Tuning a nanobody against sporulation initiation phosphotransferase F

The starting design is a nanobody that sits against a helix and nearby loops of its target, sporulation initiation phosphotransferase F from Bacillaceae. Structures and effects on binding are presumably sensible estimates from structure prediction, and none has been measured.

Target: MVKKEILIVDDQFGIRLLLTDILEGEGYSVATAVSGKEAFDKLKKNTYSLVLLDYNLPIMHGGEVLRQMDLEHIEVPVIVMSGLSDQVKGEITDYTNVKQVLAKPFNILDVQELIRITLDS

Starting nanobody: EVQLVESGGGLVQPGRSLTLSCAASGFTISGAFMGWYRQAPGKQRELVAAIAVRRTGYADSVKGRFTISRDNAKNSIYLQMNSLRPEDTALYYCARILEDSVPGGLNVWGQGTQVTVSS

Numbering is sequential along each chain, not by an antibody scheme. Binder Phe33 in CDR1 covers target Gly14, Leu17 and Leu18, while framework Leu47 meets target Phe13. CDR2 residues 52 to 55 gather around target Asp21, with Arg54 salt-bridged to it and Arg55 to target Glu24. In CDR3, Glu99 rests against target Phe106, Asn107 and Ile108. Below, residues are the binder's unless assigned to the target.

Round 1 tries Gly57→Leu, Asp100→Gly and Pro103→Asp, and ranks far lower than the start. Gly57 and Asp100 only graze the target, and Pro103 has no lasting contact. The mutant cannot be placed reliably, so contacts do not explain the drop.

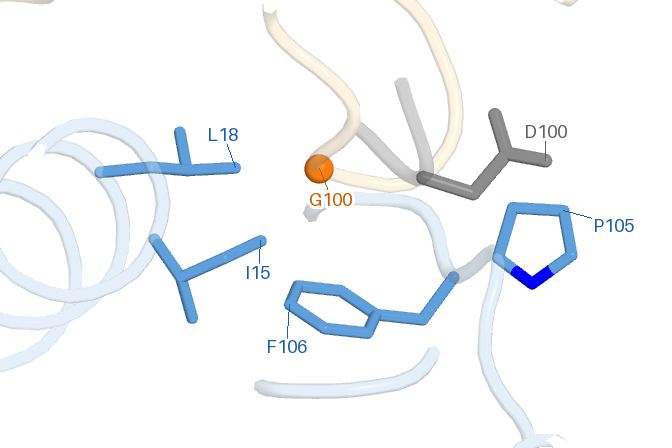
Asp100→Gly near target Ile15, Leu18, Pro105 and Phe106, with the old side chain gray, the new residue orange and target residues blue. These views use one predicted model apiece and draw its polar contacts as dashes; the text follows the consensus of the predictions, so the two can differ.

With Ala52→Lys, Glu99→Arg and Asp100→Glu in round 2, the modelled interface deteriorates. Lys52 gains a salt bridge to target Asp21 while Arg54 loses its own, suggesting competition for one carboxylate. Arg99 shifts to target Pro105, and Glu100 settles against target Ile15, Pro105 and Phe106.

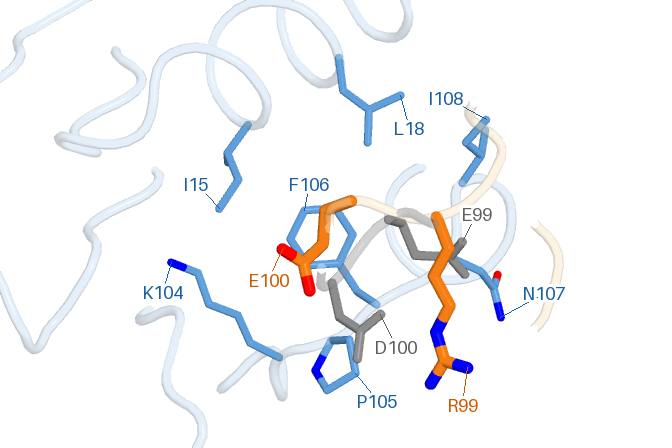
Asp100→Glu and Glu99→Arg beside target Ile15, Leu18 and Lys104 through Ile108.

Round 3 combines Phe33→Met, Ala52→His and Arg54→Trp, and is predicted to bind worse. No trustworthy pose emerges, although tryptophan could not supply arginine's positive charge opposite target Asp21.

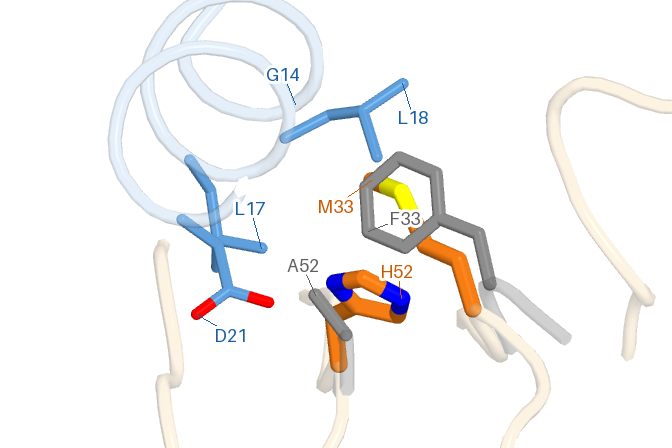
Phe33→Met and Ala52→His with target Gly14, Leu17, Leu18 and Asp21.

Round 4 makes Arg55→Lys and Leu98→Tyr, and ranks higher, becoming the running best. Where Leu98 has no settled contact, the larger Tyr98 lies across target Gly14, Ile15 and Leu18, while Phe33 leaves target Gly14. Lys55 keeps the salt bridge to target Glu24 but lets go of target Asp21. Covering more nonpolar helix surface is a plausible cause, though neither mutation is tested alone.

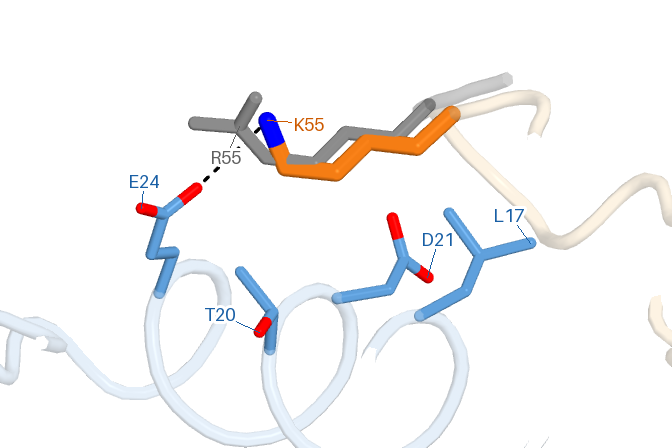
Arg55→Lys with target Leu17, Thr20, Asp21 and Glu24.

Ala50→Ser and Ala52→Ser, in round 5, are expected to hurt badly. Ser52 gains a hydrogen bond to target Asp21 but loses alanine's contact with target Leu17, and Ser50 only skims the helix. Hydroxyls may be costly to bury beside this greasy patch.

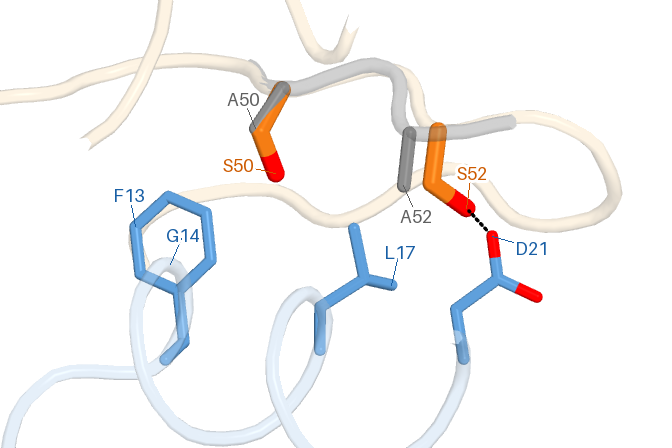
Ala52→Ser and Ala50→Ser near target Phe13, Gly14, Leu17 and Asp21.

Round 6 pairs Ala59→Phe with Tyr98→Leu and ranks lower. Despite its size, Phe59 merely brushes target Phe13, as alanine does. Leu98 gives up tyrosine's helix contacts, which fits the idea that the ring contributes in round 4.

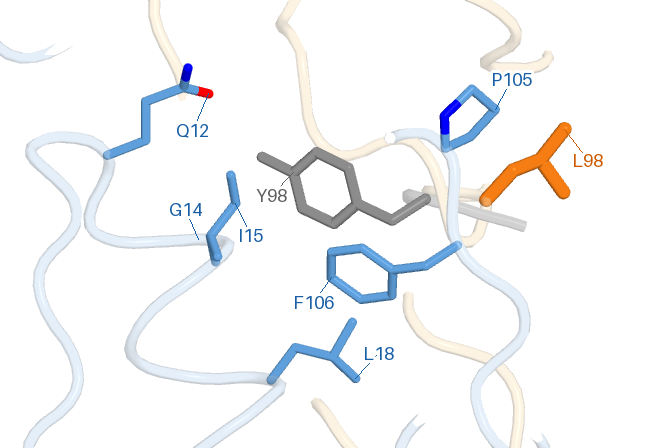
Tyr98→Leu near target Gly14, Ile15, Leu18, Pro105 and Phe106.

Round 7 brings Arg54→Tyr, Tyr98→Gln and Glu99→Met, and the modelled interface deteriorates. Met99 finds target Leu18 and Phe106, but Gln98 has no stable partner. Tyr54 retains the backbone hydrogen bond to target Asp21 but, being neutral, loses the salt bridge.

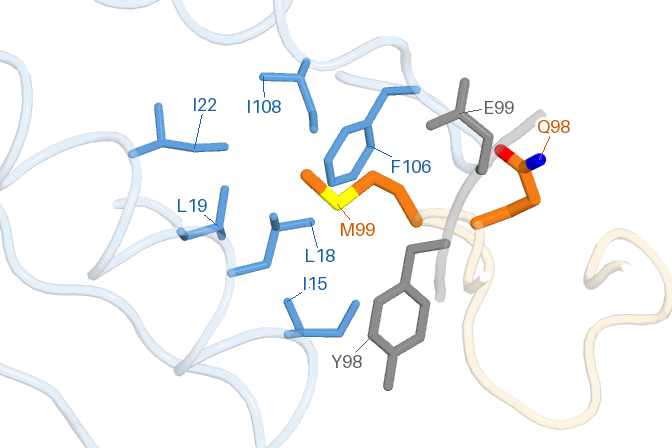
Glu99→Met and Tyr98→Gln near target Leu18, Phe106 and Ile108, with the old binder overlaid on the new pose.

Ile51→Gln and Glu99→Asp make up round 8, which is predicted to bind worse. Both positions lose already faint contacts, and Tyr98 comes off target Gly14. These small changes leave the cause unclear.

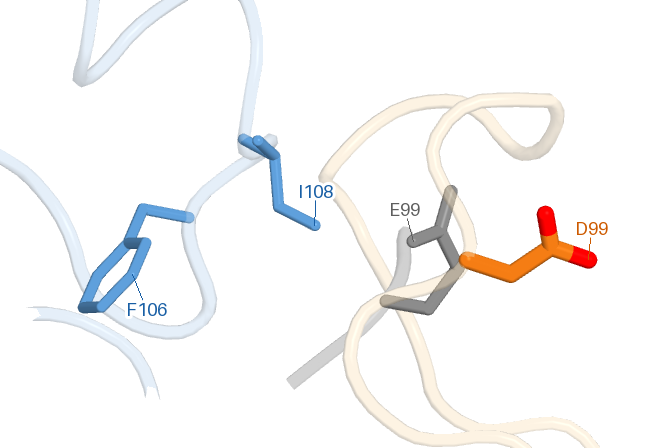
Glu99→Asp beside target Phe106 and Ile108.

Round 9 brings Thr56→Trp, Asp100→Leu and Ser101→Asp, and the modelled interface improves, so all three join the running best. Unlike the loosely engaged Asp100, Leu100 covers target Gly14, Ile15 and Leu18, a surface suited to a nonpolar side chain. Tyr98 leaves that patch and forms a backbone-to-backbone hydrogen bond with target Ile108. Asp101 lies against target Lys104 and Pro105, where serine only grazes the proline. Ile97 now reaches target Leu18, and the Lys55 backbone bonds to target Asp21. Trp56 stays as marginal as threonine, so the rearranged CDR3 seems the likelier explanation.

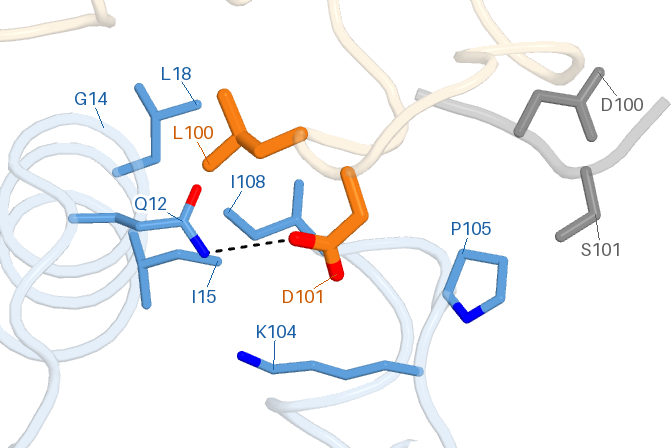
Asp100→Leu and Ser101→Asp near target Gly14, Ile15, Leu18, Lys104 and Pro105, with the old binder overlaid on the new pose.

In round 10, Tyr98→Trp, Leu100→Val and Leu106→Phe are expected to hurt. Trp98 touches target Ile108 but lacks the backbone bond, and binder Phe106 only skims target Asn107, where leucine sits snugly. Val100 keeps the helix patch, so the trouble may lie elsewhere, including contacts lost by Phe33, Lys55 and Ile97.

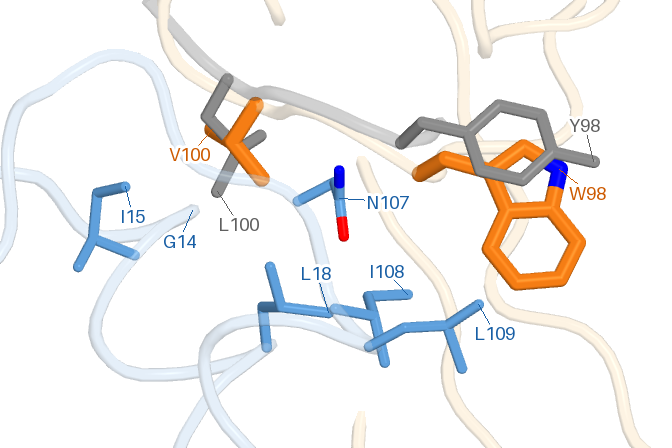
Tyr98→Trp and Leu100→Val with target Gly14, Ile15, Leu18 and Asn107 through Leu109.

Round 11 tests Phe33→Met, Lys55→Asn and Ala59→Leu, and ranks lower. By now Phe33 spans target Leu18, Ile22, Ile108 and Leu109, whereas methionine reaches only target Leu17 and Leu18. Asn55 trades the salt bridge with target Glu24 for a hydrogen bond, and Leu59 meets target Phe13 less closely than alanine now does.

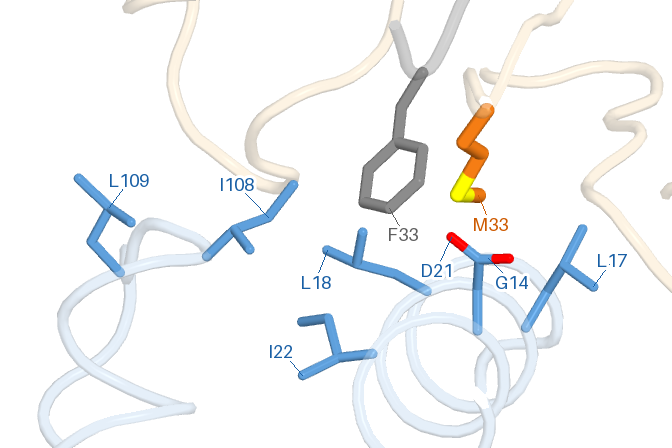
Phe33→Met among target Leu17, Leu18, Ile22, Ile108 and Leu109.

With Val53→Arg, Leu100→Ser and Asp101→Gly in round 12, the modelled interface deteriorates sharply. Small, polar Ser100 abandons the helix patch, Gly101 loses target Lys104 and Pro105, and Arg53 lacks valine's backbone bond to target Asp21. The nanobody shifts position, perhaps because several anchors go at once.

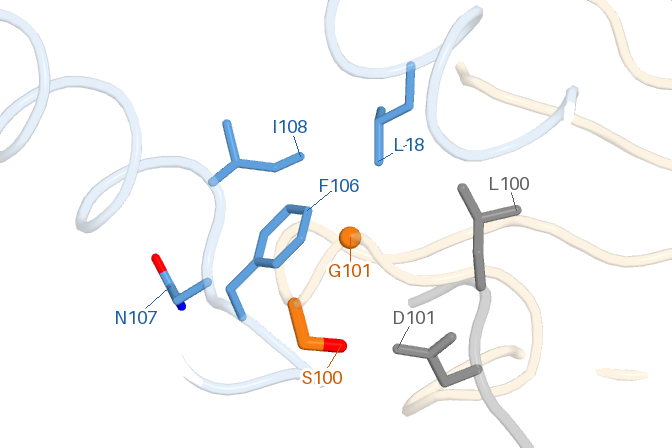
Leu100→Ser and Asp101→Gly near target Leu18 and Phe106 through Ile108, with the old binder overlaid on the new pose.

Round 13, Val53→Ser with Lys55→Glu, is predicted to bind worse. Ser53 preserves the backbone bond to target Asp21. Glu55 loses its own and puts a negative charge beside target Glu24, probably turning attraction into repulsion.

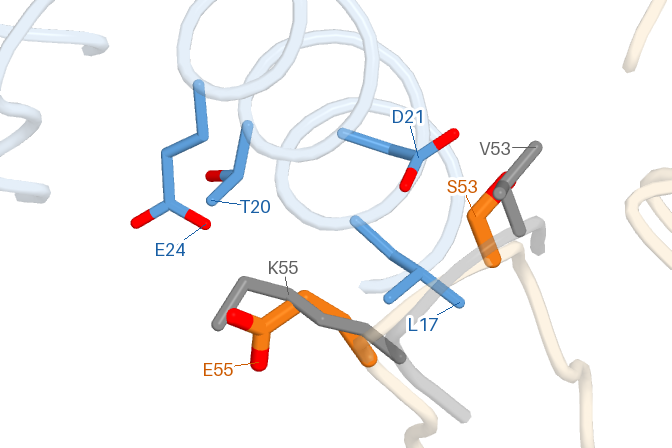
Lys55→Glu and Val53→Ser with target Leu17, Thr20, Asp21 and Glu24.

Round 14 makes Phe33→Val and Asp101→Leu, and ranks far lower. Of the ring's hydrophobic partners, the short valine keeps only target Leu18. Leu101 leaves target Lys104 and just brushes target Gln12 and Pro105. Either loss could contribute.

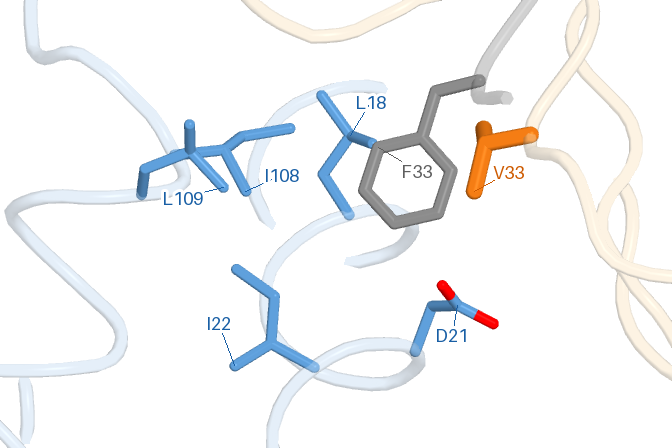
Phe33→Val with target Leu18, Asp21, Ile22, Ile108 and Leu109.

Arg54→Glu and Ile97→Phe, in round 15, are expected to hurt greatly. Glu54 keeps its backbone bond to target Asp21 but cannot form a salt bridge with another acid. Phe97 loses target Leu18, and Tyr98 loses its bond to target Ile108, hinting that the bulkier residue disturbs CDR3.

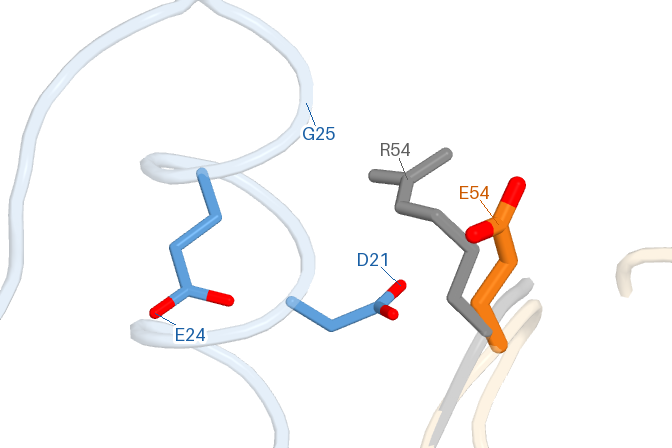
Arg54→Glu facing target Asp21, Glu24 and Gly25.

Round 16 combines Ala59→Phe and Asp101→Thr, and is predicted to bind much worse. Phe59 has only slight contact with target Phe13, and Thr101 keeps target Pro105 but loses target Lys104, possibly for want of a negative charge. Farther away, Phe33 loses target Ile22 and Ile108, and Val53 its bond to target Asp21.

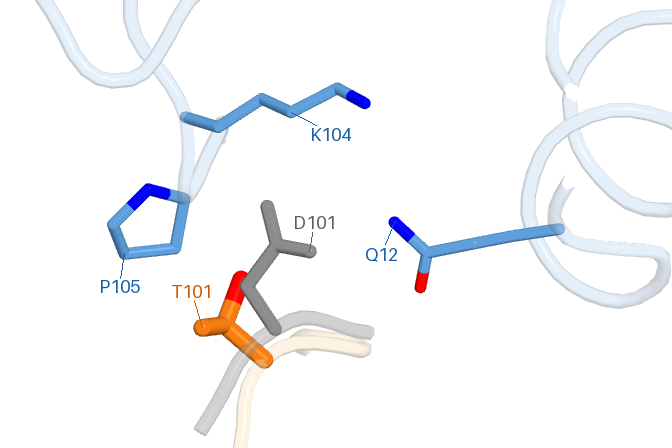
Asp101→Thr beside target Gln12, Lys104 and Pro105.

The overall best is the round 9 design, carrying Arg55→Lys, Thr56→Trp, Leu98→Tyr, Asp100→Leu and Ser101→Asp. It ranks far higher than the start, with moderate confidence in its predicted interface.

Final nanobody: EVQLVESGGGLVQPGRSLTLSCAASGFTISGAFMGWYRQAPGKQRELVAAIAVRKWGYADSVKGRFTISRDNAKNSIYLQMNSLRPEDTALYYCARIYELDVPGGLNVWGQGTQVTVSS

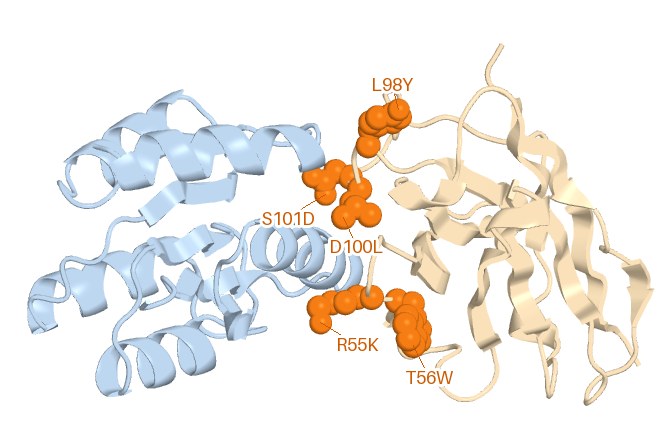
The final complex, with the target pale blue, the binder pale orange and side chains that differ from the start as orange spheres.

For this target, the predictions favor hydrophobic coverage flanked by matching charges. That means an aromatic Phe33 spanning target Leu18, Ile22, Ile108 and Leu109, aliphatic Ile97 and Leu100 around target Leu18, and Tyr98 placed to bond with the backbone of target Ile108. In CDR2, they favor backbone hydrogen bonds to target Asp21, with positive side chains at 54 and 55 facing target Asp21 and Glu24. Asp101 appears to suit target Lys104, although no salt bridge is modelled there.

Since every round changes several residues, these preferences remain inferences. The predictions argue against shrinking Phe33, removing the charges at 54, 55 or 101, putting a polar residue at 100, and replacing the alanines at 50, 52 and 59 with larger or more polar side chains.